Designing a helical minibinder against a bacterial cytoplasmic protein

The target, a bacterial cytoplasmic protein: MNKDREKVLNRLKRIEGQIRGLQRLVESGAPCVDVITQMSAVTSAMKKTAGVIIVNNMNKCIHEVSENPEVRQKEFQMALMRFIDLS

The starting binder, 90 residues long: SVEEIVENNMAKRFLEILKTLKKEAEKRGWSEEELMRKFMKAKRLMKEAREEILKEMMEEAGEEEEELKEKASEMLEEAFEKIIEELLNE

Predicted complex (target, then binder):
Amino acid sequence: MNKDREKVLNRLKRIEGQIRGLQRLVESGAPCVDVITQMSAVTSAMKKTAGVIIVNNMNKCIHEVSENPEVRQKEFQMALMRFIDLS
Amino acid sequence: SVEEIVENNMAKRFLEILKTLKKEAEKRGWSEEELMRKFMKAKRLMKEAREEILKEMMEEAGEEEEELKEKASEMLEEAFEKIIEELLNE
């Protein structure tokens, strides 16, 4: 398994655990502030994971040859603009 | 269209910013966390620049398309330079 892909999967596994914790907070009737605080932490972890994915793809774009370079460039441009929207 | 030009140029400039930050991280010895923090700030600043540029283009919607494209490109170049300077001078 590629080390870049493994790092992304590990981040997603950690986020999965955070979501399970969030589910338990809701089930237990935790105060609203606790639920929103945990949700904010999950959101931040997702945004950081997106950043890692972007960096991984940037490195591949610099160093790899594609059969369809025009299509690959457009796809990466789309990913960058969606990343901007993740504010 | 003007919007298409803005989006294409934004993506190219954002990539250049990220490449620049990665090169500077190696030179300055930034940790992975510091580099990622810079990436996230770059994302925010680029989003703000995009919103400002598109707002300006909307306010001038009666003008010739070629003039709007040139203005949008100039605004983006100016924003790009300011963003790089801010990120590297922290």

The site is helical and largely hydrophobic. Binder helix 1 lies against target M58, F76, L80, M81, F83 and I84. Helix 2 runs from target G51, V52 and V55 to the C-terminal S87, and its R50 forms a salt bridge with target D85. Every structure and outcome here is a computed prediction, not a laboratory measurement. Each design makes replacements in the current lead, initially the starting binder, and is compared with it.

Design 1. M10P/L18E/K43L/R50E is predicted to bind more poorly. No reliable pose emerges, so we reason from the old contacts. Proline tends to disrupt a helix, E18 puts a charge where leucine met target M58 and L80, and E50 would face the like charge of target D85. Any of these could contribute, as could L43. The starting binder remains the lead.

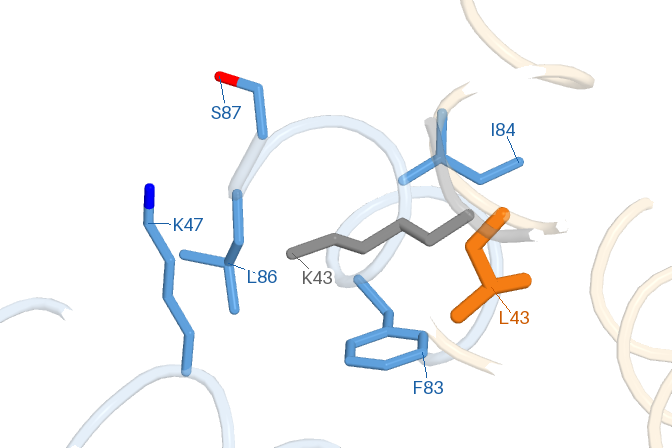
K43L overlaid on the earlier pose near target F83, I84 and S87, with the old side chain gray, the new one orange and target residues blue. The close-ups each come from a single predicted structure, whose polar contacts are dashed; the text goes by what most predictions agree on, which may be fewer bonds.

Design 2. With A11S/L15I/F39L/K43R, the modeled affinity stays about the same. S11 and I15 preserve the old contacts, and L39 trades target V55 for G51 and F83. R43 hydrogen-bonds to the backbone of target I84 but sits near the positive target K47, so gains and costs may cancel. The lead stands.

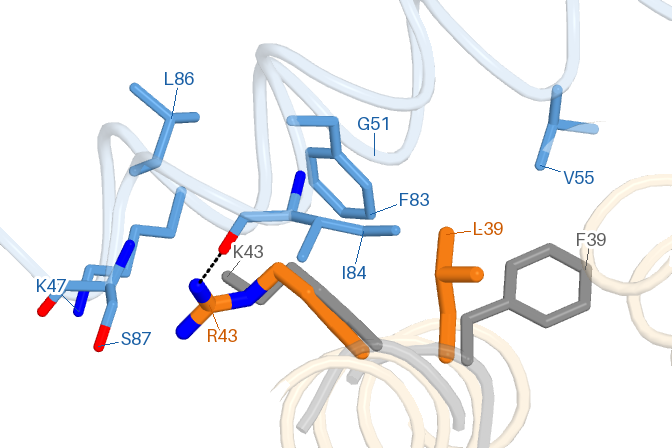
K43R and F39L among target K47, G51, V55, F83 and I84.

Design 3. If the binder acquires L15F/K43Q, the complex is expected to be more stable. F15 keeps leucine's contacts with target F76 and L80 and also reaches Q73. Q43 gives up target I84 but hydrogen-bonds to the backbone of F83. A broader nonpolar surface and one less charge beside hydrophobic residues could both help. This becomes the current lead.

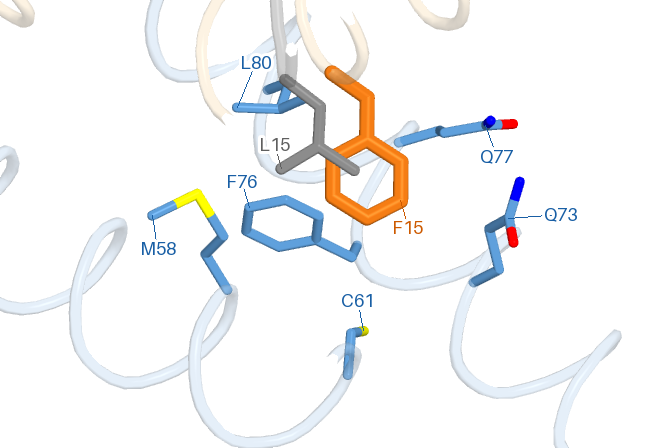
L15F beside target Q73, F76 and L80.

Design 4. For R50Y/K55E/K69R/A79V, the prediction is much weaker binding, with no dependable pose. Only R50 had steady target contacts, and tyrosine cannot reproduce its salt bridge to target D85. That loss is a plausible cause, though the other three replacements could affect the binder's own fold. We keep the lead.

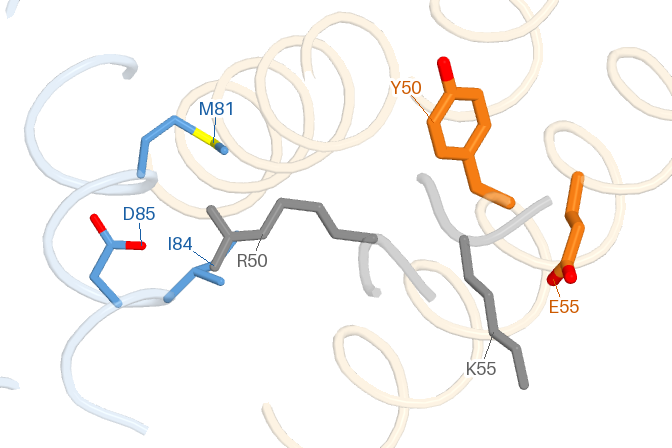
R50Y and K55E overlaid on the earlier pose, with target M81, I84 and D85.

Design 5. Should M10Y/F15K/Q43N/R50E be adopted, the target is predicted to be held far more weakly. The binder cannot be placed with confidence. K15 brings a charge to the hydrophobic patch at target F76 and L80, and E50 again reverses the charge facing target D85. The effects of Y10 and the shorter N43 cannot be separated from these. None is kept.

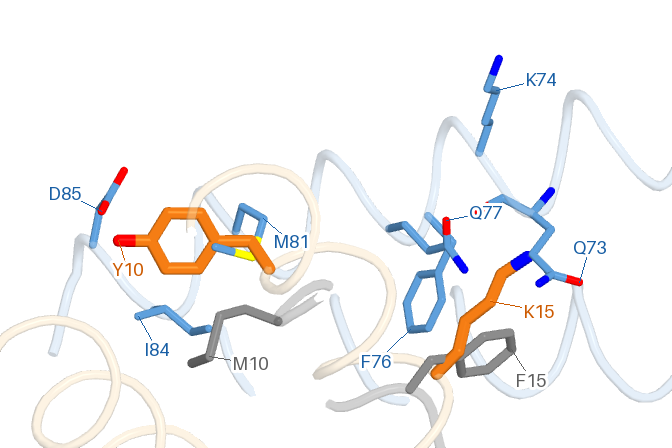
F15K and M10Y overlaid on the earlier pose near target F76, Q77 and M81.

Design 6. F14L/M36L underperforms the current lead in the prediction. L14 still meets target L80 and I84 but loses F83, while L36 keeps target G51 and V52 but loses V55. Binder M10 also leaves target M81, and binder E7 approaches the like-charged target D85. Thinner hydrophobic coverage may explain the decline, and the lead is unchanged.

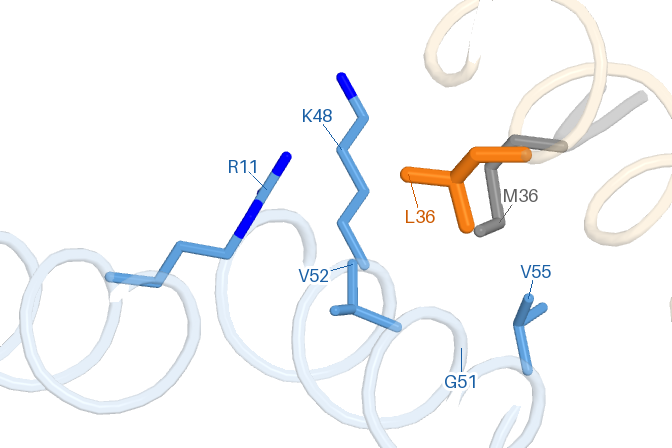
M36L beside target G51, V52 and V55.

Design 7. Modeling F39W/Q43F suggests much poorer binding and yields no trustworthy pose. F39 had rested against target V55 and M58, and Q43 had hydrogen-bonded to the backbone of target F83. Two larger aromatic side chains may crowd this face, and phenylalanine cannot supply that hydrogen bond. Both are discarded.

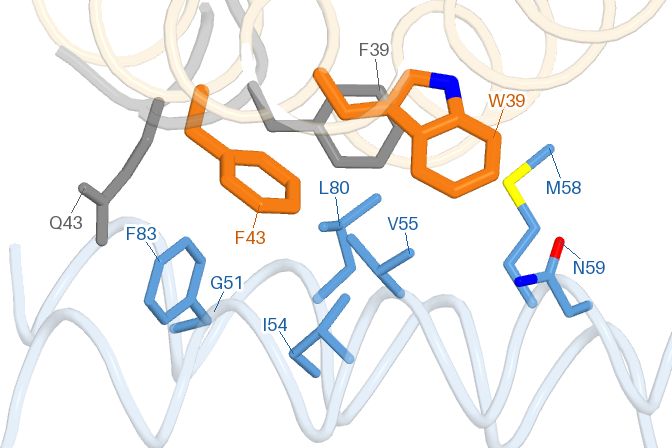
Q43F and F39W with target V55, M58 and F83.

Design 8. Upon A11G/F14L, the binder loses predicted affinity. G11 only grazes the surface where alanine met target Q77 and M81, and L14 again misses target F83. Designs 6 and 8 share F14L and both fall behind, which suggests that the ring at 14 matters, although neither tests it alone. The lead stays.

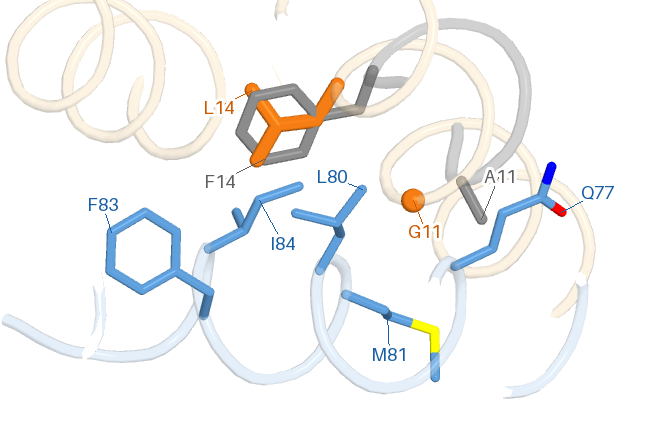
F14L and A11G facing target Q77, L80, M81, F83 and I84.

Design 9. With K12L/L18M/F39I/M40A, the complex is expected to be far less stable, and its pose is uncertain. K12 hardly reached the target, but the other three positions all made contacts. I39 and A40 shrink side chains that covered target V55 and M58, and K47 and F83, respectively, possibly leaving gaps. Nothing is carried forward.

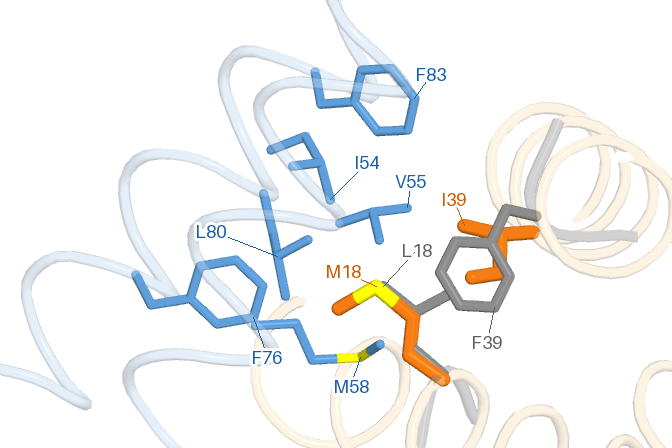
F39I and L18M overlaid on the earlier pose near target V55, M58 and L80.

Design 10. For M36L/Q43A, the prediction is improved binding. L36 exchanges target V55 for K48, and A43 touches only target F83, without glutamine's hydrogen bond. Elsewhere, binder L18 gains target M58 and F76, and binder E32 pairs with target K7. A small residue at 43 may let the helices settle differently. Since M36L also appears in the weaker design 6, it is no guarantee of a gain. This is the new lead.

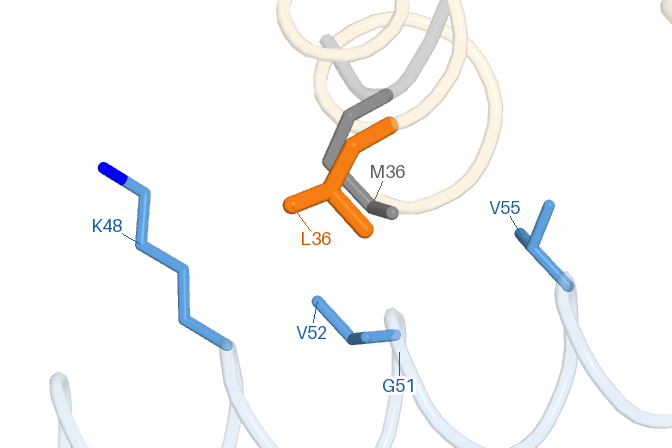
M36L against target K48, G51 and V52.

Design 11. Should L18F/K19Y be adopted, the modeled hold on the target weakens. F18 keeps target M58 and trades F76 for V55 and I62, while Y19 shifts from target M58 to I62. Binder A11 and F15 lose target M81 and Q73, respectively, so the added bulk may displace helix 1. The lead is retained.

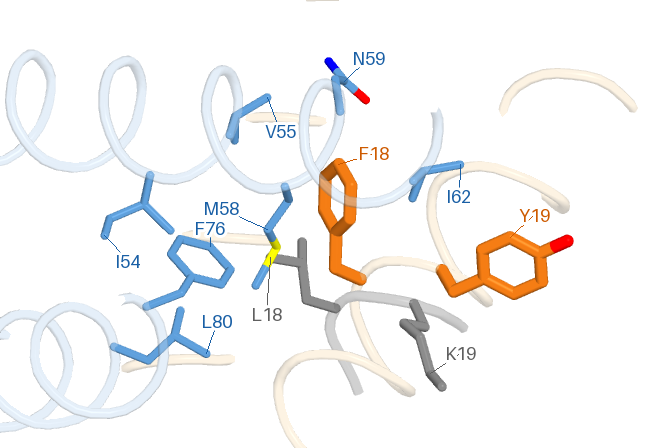
L18F and K19Y near target V55, M58, I62 and F76.

Design 12. E7R/A11G/K22M/M40W is predicted to outperform the current lead by a wide margin. M40 touched target K47 and K48, whereas W40 spans K47, F83, L86 and S87 and hydrogen-bonds to the backbone of target K47. M22 keeps target M58 but loses the hydrogen bond to N59, and R7 and G11 make little contact. Binder F14 regains target F83, and binder E32 adds a salt bridge to target R11. The broad indole ring is the most visible gain, but this design does not isolate it. All four replacements enter the lead.

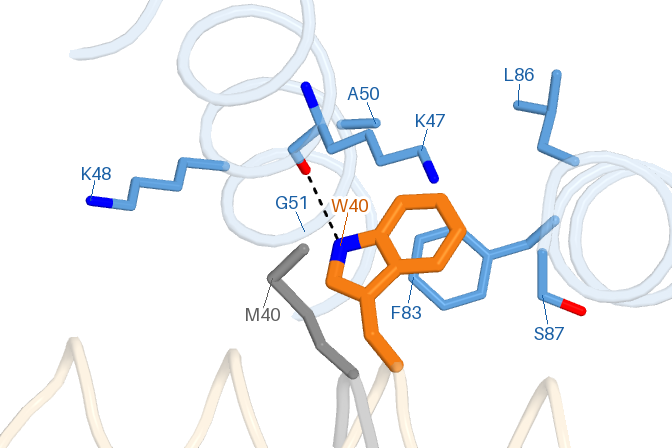
M40W among target K47, F83, L86 and S87.

Design 13. Modeling L18W/L35Y suggests much poorer binding. W18 adds target I62 to leucine's contact with M58, and Y35 now rests on target V55. However, binder M22 loses target M58, and binder E32 loses target R11. As in design 11, a ring at 18 may gain contacts at its neighbors' expense. We keep the lead.

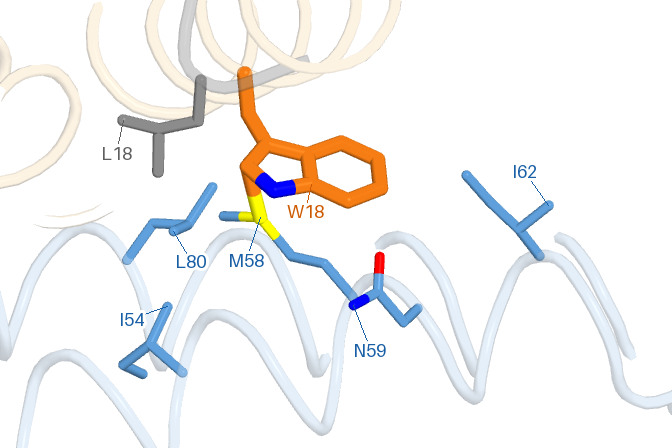
L18W beside target M58 and I62.

Design 14. Upon F14W/L18M, predicted affinity falls sharply. W14 hydrogen-bonds to the backbone of target L80 but loses F83, while M18 adds target L80. The salt bridge from binder E32 to target R11 disappears, as does the hydrogen bond from binder K47 to the backbone of target D85. Like leucine, tryptophan seems to fit position 14 less well than phenylalanine. The lead stands.

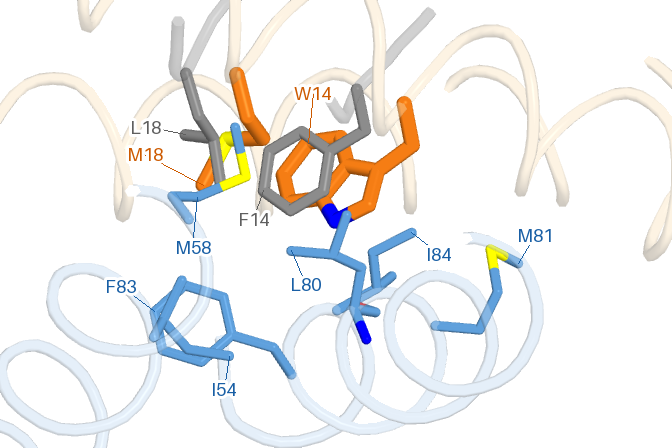
F14W and L18M with target M58, L80, F83 and I84.

Design 15. With E32K/A43L, the complex is expected to be far less stable, and no convincing pose is found. K32 would replace salt bridges to target K7 and R11 with repulsion. L43 may crowd the spot where alanine fits against target F83 and I84. Either could suffice, and neither is kept.

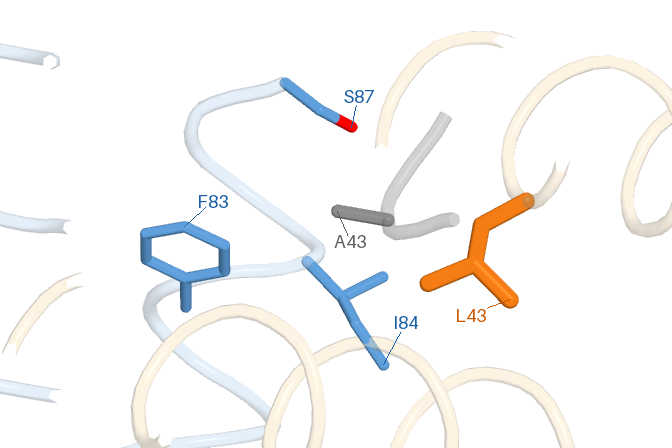
A43L overlaid on the earlier pose beside target F83, I84 and S87.

Design 16. For K19Y/W40Y, the prediction is greatly weakened binding. Y19 touches target I62 just as lysine did. Y40 keeps the hydrogen bond to the backbone of target K47 but no longer reaches L86, and binder A43 and K47 lose hydrogen bonds to target S87 and D85, respectively. The smaller ring may anchor helix 2 less well, though K19Y also featured in the weaker design 11. The lead is unchanged.

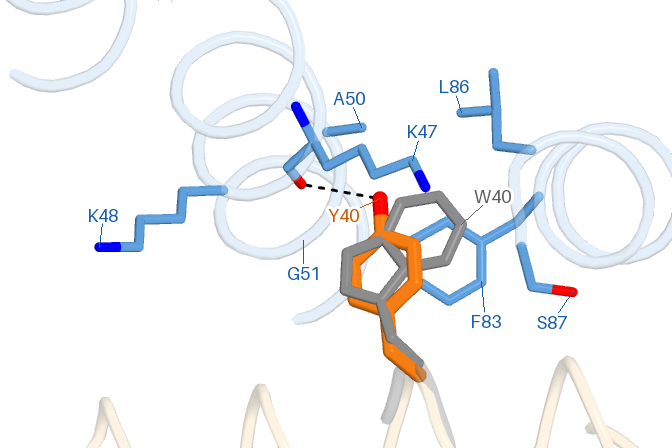
W40Y among target K47, F83, L86 and S87.

The best binder overall is design 12, which differs from the start by E7R/A11G/L15F/K22M/M36L/M40W/K43A. Its interface is modeled with confidence, and its predicted binding is far better than the starting binder's.

Its sequence: SVEEIVRNNMGKRFFEILKTLMKEAEKRGWSEEELLRKFWKAARLMKEAREEILKEMMEEAGEEEEELKEKASEMLEEAFEKIIEELLNE

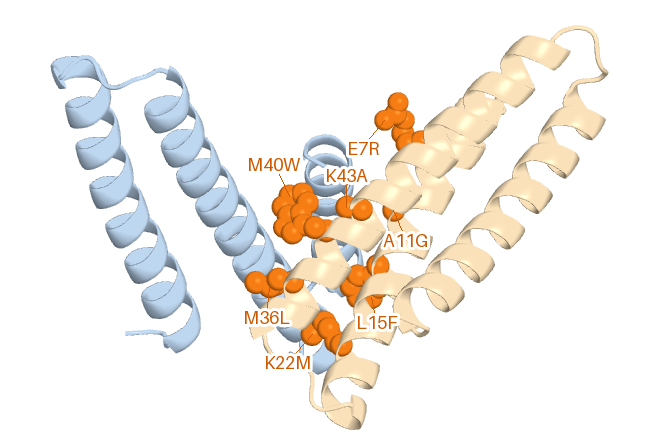
The final complex, with the target pale blue, the binder pale orange and side chains that differ from the start as orange spheres.

What does this target want? The predictions favor a closely fitted hydrophobic center, although replacements always came in groups and each preference is an inference. On helix 1, they favor F14 against target L80, F83 and I84, F15 against target M58, C61, F76 and L80, and medium-sized L18 and M22 against target M58. On helix 2, they favor L36 over target G51 and V52, F39 against target I54, V55 and F83, the large W40 reaching target L86, and the small A43 beside target F83 and I84.

At the edges, they favor complementary charges: binder E32 for target K7 and R11, and binder R50 for target D85. They argue against reversing those charges, placing charges at binder positions 15 or 18, resizing the ring at 14, shrinking 40, or putting aromatic bulk at 18 or large hydrophobic side chains at 43.